A methionine on one of the target's strands lends this site its character: a long, flexible, greasy side chain, with a leucine-rich loop and a short helix nearby. The target is a polyketide cyclase/dehydrase/lipid transport protein from Actinomycetes, and facing it is an 80-residue helical minibinder. Every structure and binding outcome we discuss is computed, not measured.

Here is the target: MRRISVTTEINAPVEVVWAQLTDTATFPEWNPFMPSLDGELAVGERLAVRITPPGSKGMTFRPTVTVVERDRTVEWLGRLLVPGLFDGRHRFTLEAVPGGTRLTQEETFTGVLVPVLASTLANTEAGFRLMNEALRARAERVAA

And here is the starting binder: GKPKFDFTVEEFVEILRKAKELIEEHKPDPEDYDFNFDAFMAFVKENMAPPSSDDDDDGANAVEVVLAILEYIKELLRRQ

This is the structural model for those sequences.
């Protein structure tokens, strides 16, 4: 198992951060790592998520939404072909803290190909940081 | 030539064996998996760890080994 996790402190209330994170129609305007996300954020729905790590042309993945908890958590699960080969669980967690919101974006990778594909994950972590910073800037602007 | 790895030969063989077992056991249904394997291999190639400032040849060999593993898995799926 391998996990990438990036935590960012945001000077905005959780409901503001959540509104920006889940208003996925705006992603092409501000999100450098997920320039598009199509589909409904509801448990069981399948998404089309464009992922563009730094320096990559990117690829579209089609995960299934597994968790939607308003103002707290959204999560989806993608798999390479069959269960256990290479599965990615992508989660955003918002925690209300003094002064704003603690955002954690993480992905847990499991399966037999994790050792083979681990070297691709450094770019993904950089992408998480870019997205978290862009979301922070947007949410703080809206809250100001 | 001989592949170079970020992992041991023993790990390489075990990965291939486990992948084959999973694919043979699950017998993937193409209707359940809308996945562009060729796009995924290109994405992996673009996103592999940055080359070492000291040795670019080892990085290129590692990329080739990873892509060969993915090609093998693609072929196993085709045979289902």
């Amino acid at each position: 198992m391998r996990r990438i996790s990036v935590t960012t402190e945001i000077n905005a209330p959780v409901e503001v951060v959540w509104a920006q994170l889940t208003d996925t129609a705006t992603f092409p305007e501000w999100n450098p790592f997920m320039p598009s996300l199509d589909g409904e954020l509801a448990v069981g729905e399948r998404l089309a998520v464009r992922i563009t790590p730094p320096g990559s042309k990117g690829m579209t993945f089609r995960p299934t939404v597994t968790v939607v908890e308003r103002d707290r958590t959204v999560e989806w699960l993608g798999r390479l072909l069959v269960p256990g080969l290479f599965d990615g669980r992508h989660r955003f967690t918002l925690e209300a803290v003094p002064g704003g919101t603690r955002l954690t974006q993480e992905e847990t990778f499991t399966g037999v190909l994790v050792p083979v594909l681990a070297s691709t994950l450094a770019n993904t972590e950089a992408g998480f940081r870019l997205m978290n910073e862009a979301l922070r800037a947007r949410a703080e602007r809206v809250a100001a | 030539g001989k592949p170079k790895f970020d992992f041991t030969v023993e790990e390489f063989v075990e990965i291939l064996r486990k992948a084959k077992e999973l694919i043979e056991e699950h017998k993937p249904d193409p209707e359940d998996y809308d996945f562009n394997f060729d796009a995924f291999m290109a994405f992996v190639k673009e996103n592999m760890a940055p080359p070492s400032s000291d040795d670019d040849d080892d990085g290129a060999n590692a990329v080739e080994v990873v892509l060969a593993i993915l090609e093998y898995i693609k072929e196993l799926l085709r045979r289902q």

That methionine is the target's Met59, and the binder's second helix lies against it. Mutations are always in the binder, and each variant is built on and compared with the baseline, the best design so far.

We begin with Tyr33Trp+Phe40Ile, whose predicted affinity is lower than the baseline's. In the starting binder, loop residue Tyr33 hydrogen-bonds to the backbone of target Leu81, while Phe40, on the second helix, lies against target Met59, Phe61, Leu80 and Leu117. Isoleucine may be too short to span that hydrophobic patch, but the variant has no reliable pose to confirm it.

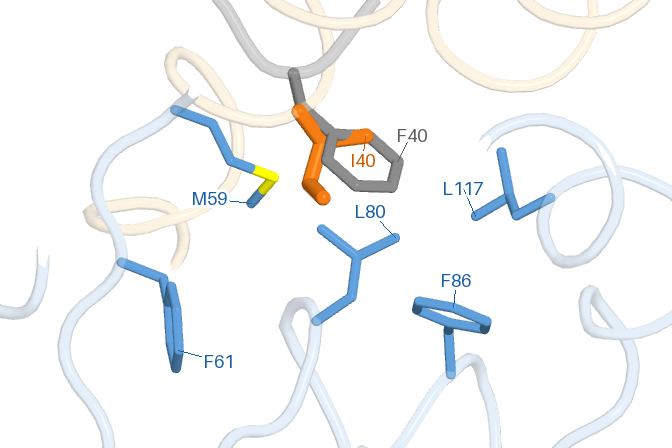
Phe40Ile near target Met59, Phe61, Leu80 and Leu117, with the old side chain gray, the new one orange and the target's residues blue. Throughout, dashed lines are the polar contacts of just the one model drawn; the description keeps to bonds found in a majority of the models.

Per the model, Phe35Tyr+Asn47Gln probably enhances recognition of the target. In the loop before the second helix, Tyr35 keeps the phenylalanine's contacts with target Met59 and Leu80 and adds Phe61 and Arg79. Gln47 preserves the hydrogen bonds to target Ser56 and Asn123, though it lets go of Pro53. The tyrosine's wider reach is a plausible cause, but the mutations come as a pair, and both enter the baseline.

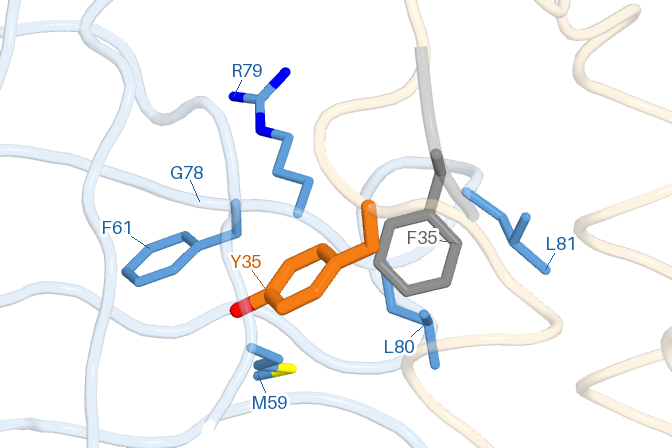
Phe35Tyr with target Met59, Phe61, Arg79 and Leu80.

Following Leu22Tyr+Asp34Trp, the binder is predicted to bind far more weakly. Leu22, on the first helix, normally nestles against target Gly84, Leu85 and Val112. Asp34 forms a salt bridge with target Arg46 and hydrogen-bonds to the backbone at Arg62 and Arg79. Tryptophan cannot supply that charge, and both replacements add bulk, although the pose is too uncertain to show what gives way.

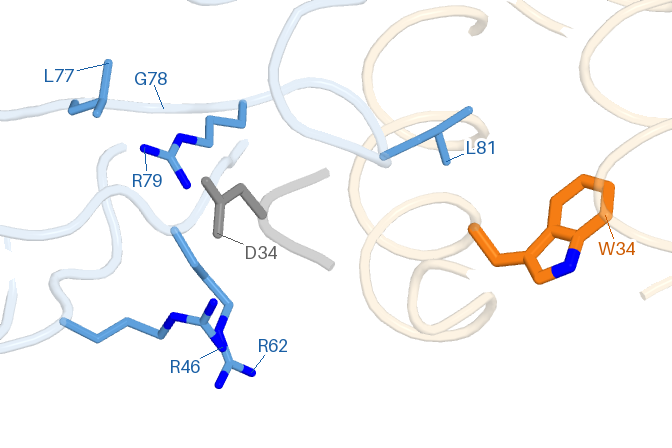
Asp34Trp, with the variant laid onto the earlier pose, near target Arg46, Arg62 and Arg79.

With Asp32Gln+Glu46Trp, the binder likely ranks below the baseline in predicted binding. Glu46, on the second helix, hydrogen-bonds to target Ser56 and the Lys57 backbone. Trp46 instead lies against target Pro53, Ser56, Asn123 and Thr124, and the whole pose shifts. Gln32 only grazes target Arg46, and the binder's Asp34 loses both Arg46 and Arg62. The new packing apparently fails to repay the lost polar contacts.

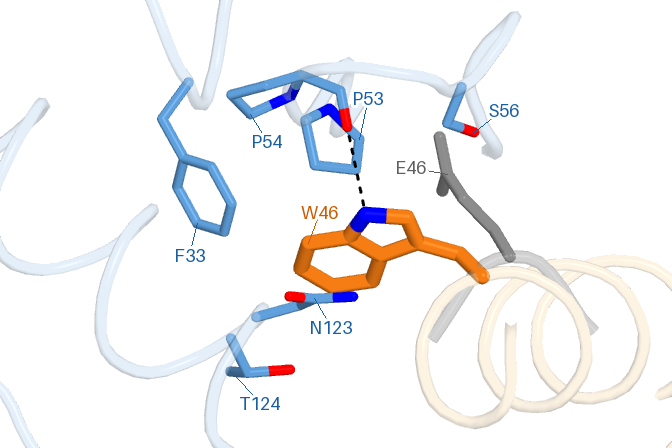
Glu46Trp, with the old binder laid onto the new pose, near target Pro53, Ser56, Asn123 and Thr124.

With Tyr33Arg+Phe37Ile, the modelled complex seems about as tightly bound. Both original rings rest on target Leu81, with Phe37 also touching Leu80, and neither replacement keeps a steady contact. These rings may be dispensable, or a new salt bridge from binder Asp32 to target Arg46 may compensate. The baseline stays.

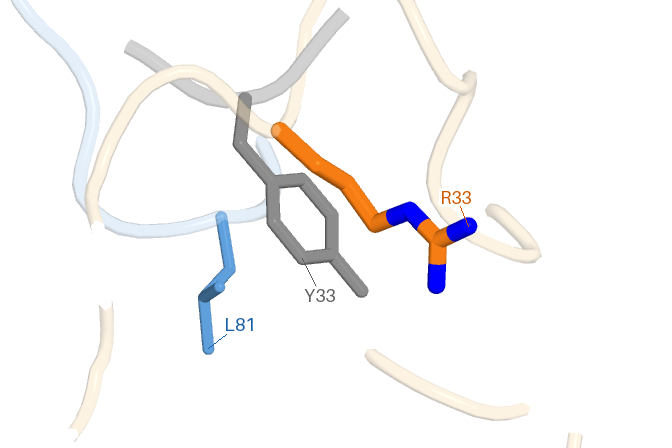
Tyr33Arg beside target Leu81.

Binding-wise, Pro28Glu+Leu70Val is predicted to be severely impaired. Loop residue Pro28 sits on target Val82, and Leu70, on the third helix, just brushes target Leu113. Neither replacement makes a lasting contact. Such modest losses hardly explain the drop; perhaps proline's rigidity or leucine's bulk supports the binder's own shape.

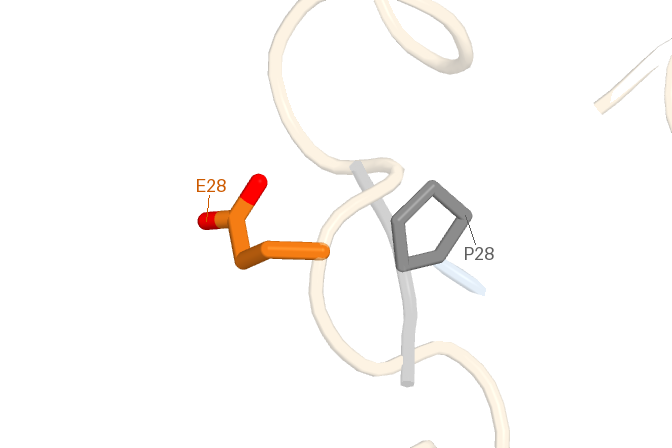
Pro28Glu, with the old binder laid onto the new pose and no target residue close enough to draw.

The Leu22Ser+Phe40Trp variant's computed affinity is far below the baseline's. Trp40 touches the same target residues as the phenylalanine: Met59, Leu80, Phe86 and Leu117. Ser22, however, trades hydrophobic packing for a hydrogen bond to the backbone of target Pro83, and binder Asp34 loses its salt bridge and hydrogen bonds. Losing the leucine looks costly, though the larger ring could also disturb the fit.

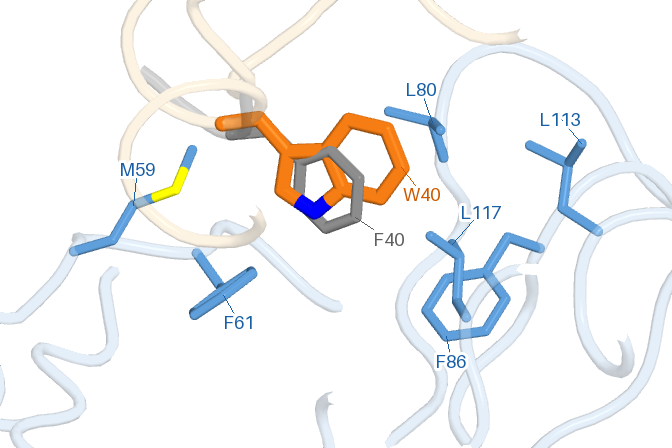
Phe40Trp among target Met59, Leu80, Phe86 and Leu117.

The model suggests that Phe43Gln+Val66Ile leaves recognition essentially intact. On the second helix, Phe43 covers target Pro53, Gly58 and Met59. Glutamine keeps Met59 and adds a hydrogen bond to target Ser56, which may offset the missing ring. On the third helix, Ile66 meets target Val116 just as valine does. Neither mutation is kept.

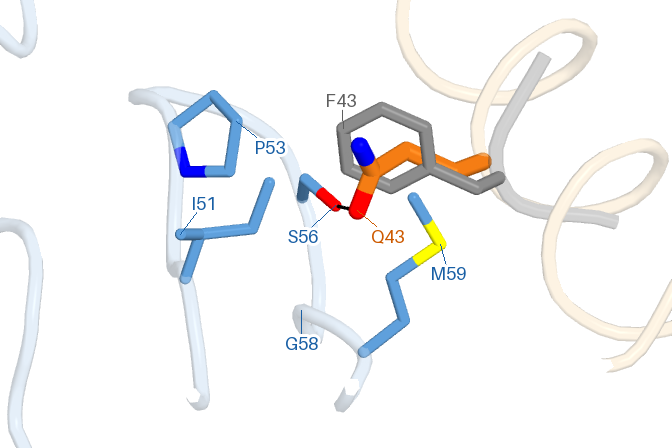
Phe43Gln near target Pro53, Ser56, Gly58 and Met59.

After Tyr33Phe+Phe40Val, we get weaker predicted binding. Phe33 has no steady hold on target Leu81, and Val40 scarcely reaches target Met59 and Leu80, giving up Phe86 and Leu117. Since an earlier variant tolerates losing the contact at position 33, suspicion falls on the shortened side chain at 40.

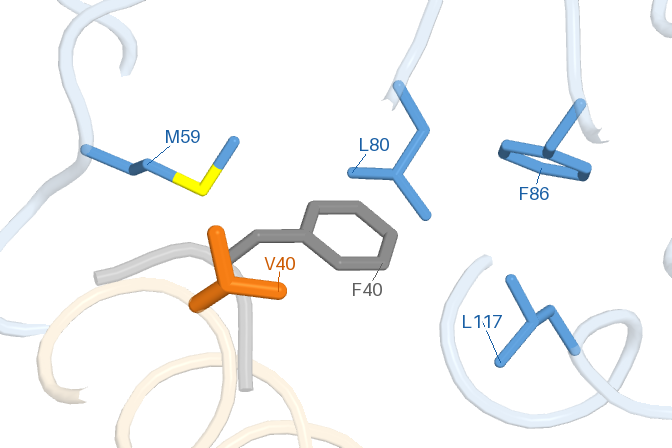
Phe40Val facing target Met59, Leu80, Phe86 and Leu117.

His26Glu+Val44Tyr likely places the binder far below the baseline in computed binding. Loop residue His26 rests on target Val82 and Pro83, a nonpolar surface with little to offer a carboxylate, and Glu26 disengages. Tyr44, on the second helix, keeps valine's partners, target Leu117 and Thr120, but binder Leu22 and Gln47 each lose some packing. Either the new charge or the new bulk could be responsible.

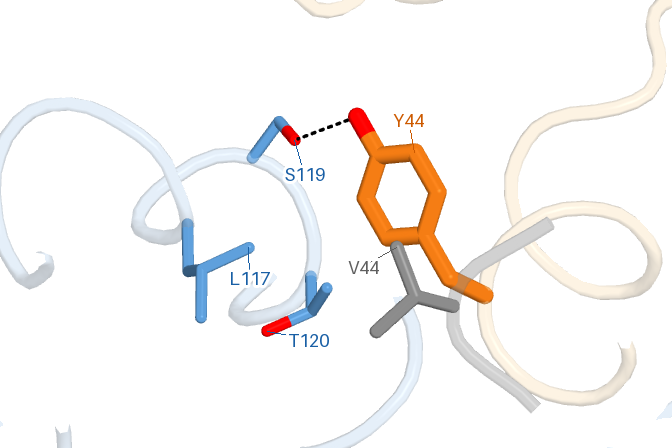
Val44Tyr beside target Leu117, Ser119 and Thr120.

With Ala39Glu+Pro50Leu, the predicted complex seems more tightly bound. Neither original residue has a steady contact. Glu39, on the second helix, is long enough to lie along target Met59 and hydrogen-bond to the backbone of Thr60. Leu50, in the following loop, lightly touches target Pro54, Gly55 and Asn123. The pair appears to extend the interface, and both mutations join the baseline.

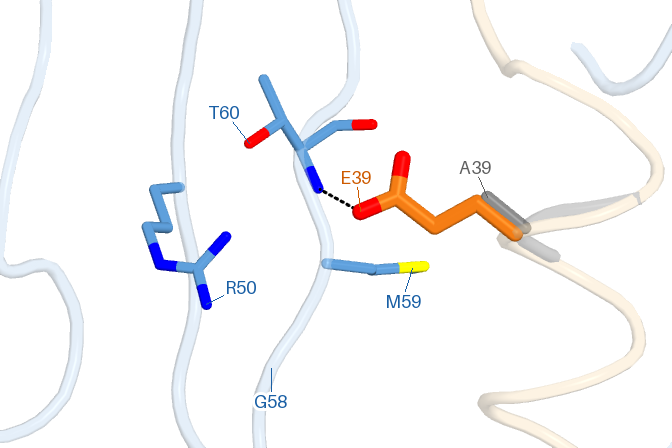
Ala39Glu with target Gly58, Met59 and Thr60.

As for predicted binding, Phe37Met+Phe43Leu is impaired. Met37 still touches target Leu80 and Leu81, and Leu43 keeps target Pro53 and Met59 while adding Gly58. Binder Val44 slips off target Leu117, but that also happens with Phe43Gln+Val66Ile at no evident cost. The contacts leave this result unexplained.

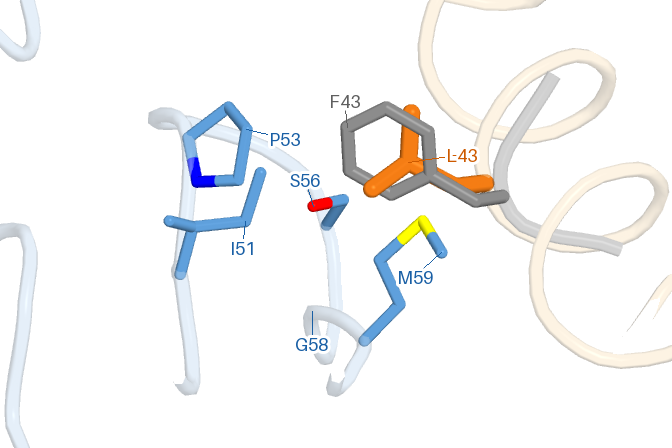
Phe43Leu near target Pro53, Gly58 and Met59.

Seemingly, Pro3Asn+Phe43Tyr has much the same predicted affinity as the baseline. Near the binder's N-terminus, Asn3 gives up proline's faint touch on target Ser119. Tyr43 keeps an aromatic ring over target Pro53 and Met59 and adds Gly58. These are small changes, and we leave the baseline as it is.

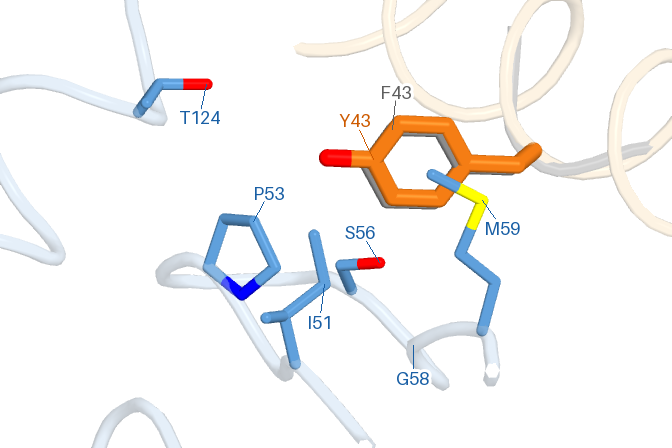
Phe43Tyr near target Pro53, Ser56, Gly58 and Met59.

According to the model, Leu22Pro+Glu39Lys probably impairs recognition severely. Pro22 only skims the target loop from Val82 to Leu85 and loses Val112, and proline may also distort the first helix. Lys39 barely reaches target Met59 and drops the hydrogen bond to Thr60. Both positions lose their grip, so we cannot apportion the damage.

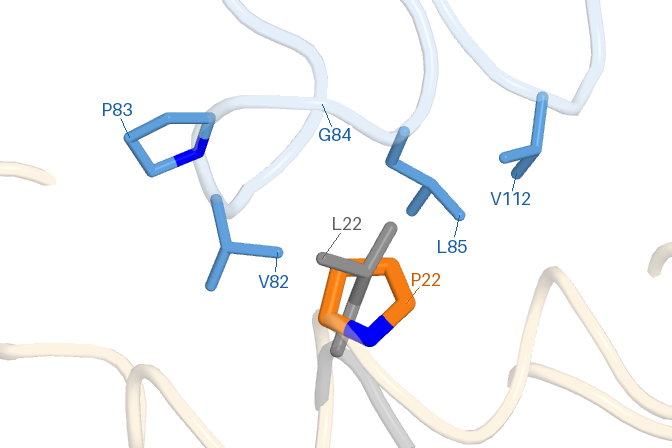
Leu22Pro by target Val82, Pro83, Gly84, Leu85 and Val112.

Following His26Leu+Ile69Tyr, binding is expected to be much weaker. Leu26 retains target Val82 but loses Pro83. On the third helix, Ile69 lies against target Val116, whereas Tyr69 finds no stable partner, and binder Ile73 comes off target Leu113. The ring may be too large here, and a new salt bridge from binder Asp34 to target Arg79 does not rescue the variant.

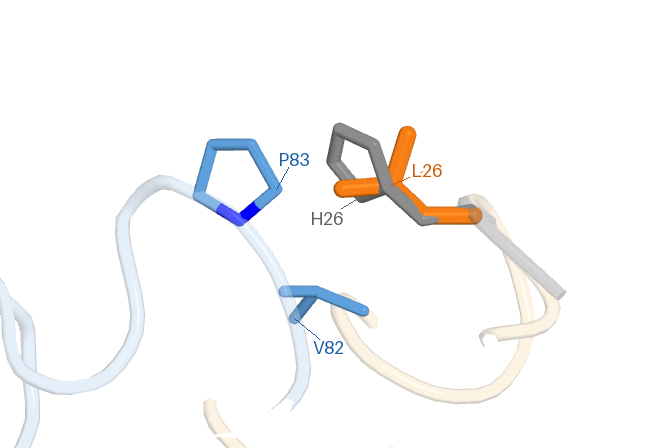
His26Leu beside target Val82 and Pro83.

With Phe43Tyr+Ile69Val, the binder likely ranks above the baseline in predicted binding. Tyr43 covers target Pro53, Gly58 and Met59 and now reaches Leu121, while the smaller Val69 still touches target Val116. Binder Gln47 regains its hydrogen bond to target Ser56. Recall that Tyr43 brings no gain alongside Asn3, so the valine, or the combination, may be what lets the binder settle. We carry both forward.

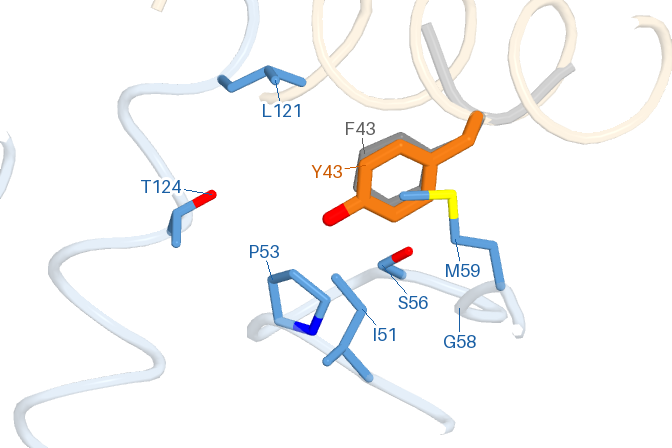
Phe43Tyr with target Pro53, Gly58, Met59 and Leu121.

With Asp32Gln+Tyr33Val, the computed complex seems about as tight as before. Both new loop residues hydrogen-bond to target Arg46 through their backbones, which needs no particular side chain, and valine suffices to touch target Leu81. Elsewhere, binder Tyr43 loses target Leu121 and binder Gln47 loses target Ser56. Gains and losses may cancel, and the baseline stands.

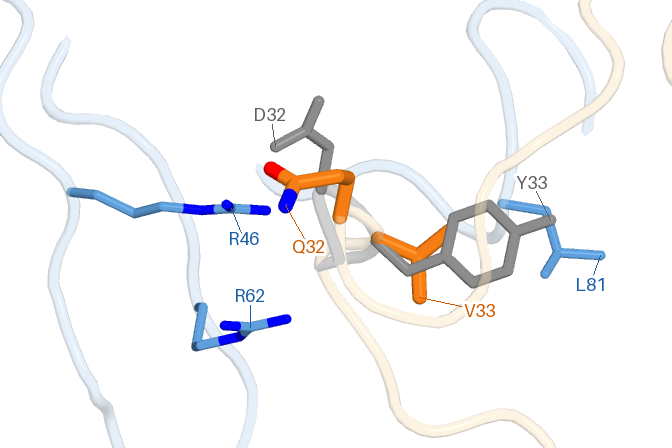
Tyr33Val and Asp32Gln near target Arg46, Arg62 and Leu81.

In binding terms, Lys18Arg+Val44Ala is predicted to be essentially unchanged. On the first helix, Arg18 leans on target Val112 as lysine does, presumably through its aliphatic stem. Ala44 still reaches target Thr120, suggesting that a small side chain is enough there. Neither mutation is adopted.

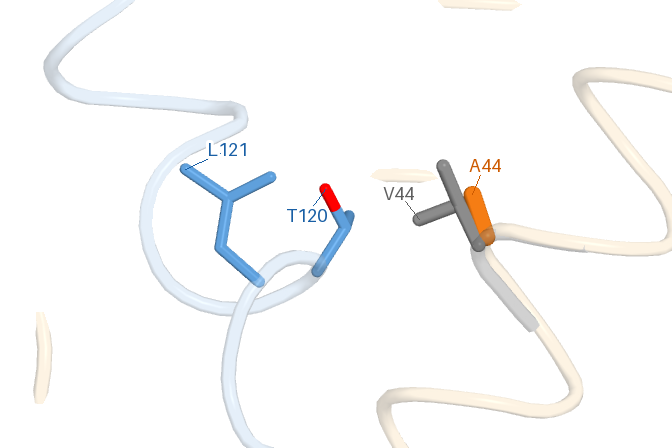
Val44Ala beside target Thr120 and Leu121.

The best design therefore carries Phe35Tyr+Ala39Glu+Phe43Tyr+Asn47Gln+Pro50Leu+Ile69Val. It is predicted to bind far better than the starting binder, with a confidently modelled interface.

Here is its sequence: GKPKFDFTVEEFVEILRKAKELIEEHKPDPEDYDYNFDEFMAYVKEQMALPSSDDDDDGANAVEVVLAVLEYIKELLRRQ

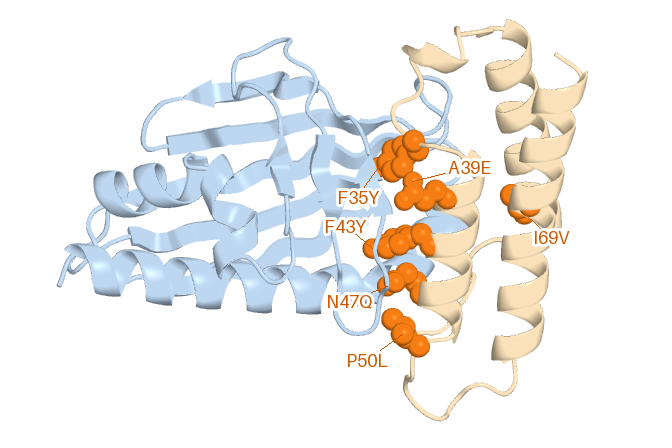
The final complex, with the target pale blue, the binder pale orange and the side chains that differ from the start as orange spheres.

So what does this target want? Because the mutations come in pairs, any lesson about a single position is an inference. The predictions favor aromatic cover around target Met59, with Tyr35 and Tyr43 on either side and Phe40 reaching across to target Leu80, Phe86 and Leu117. They favor a polar rim of binder residues: Asp34 by the target's arginines, Glu39 at the Thr60 backbone, and Glu46 and Gln47 at Ser56, with Leu50 extending the edge. Against the target's Val82 loop and Val112, they favor keeping the binder's Leu22, His26 and Pro28, since every variant that alters one of these fares far worse.

Facing the target's helix, compact side chains look best, such as valine at binder position 69 and valine or alanine at 44. Binder positions 18, 32, 33 and 66 appear more forgiving. The predictions argue against short branched residues at 40, tyrosine at 44 or 69, and tryptophan in place of the acids at 34 or 46.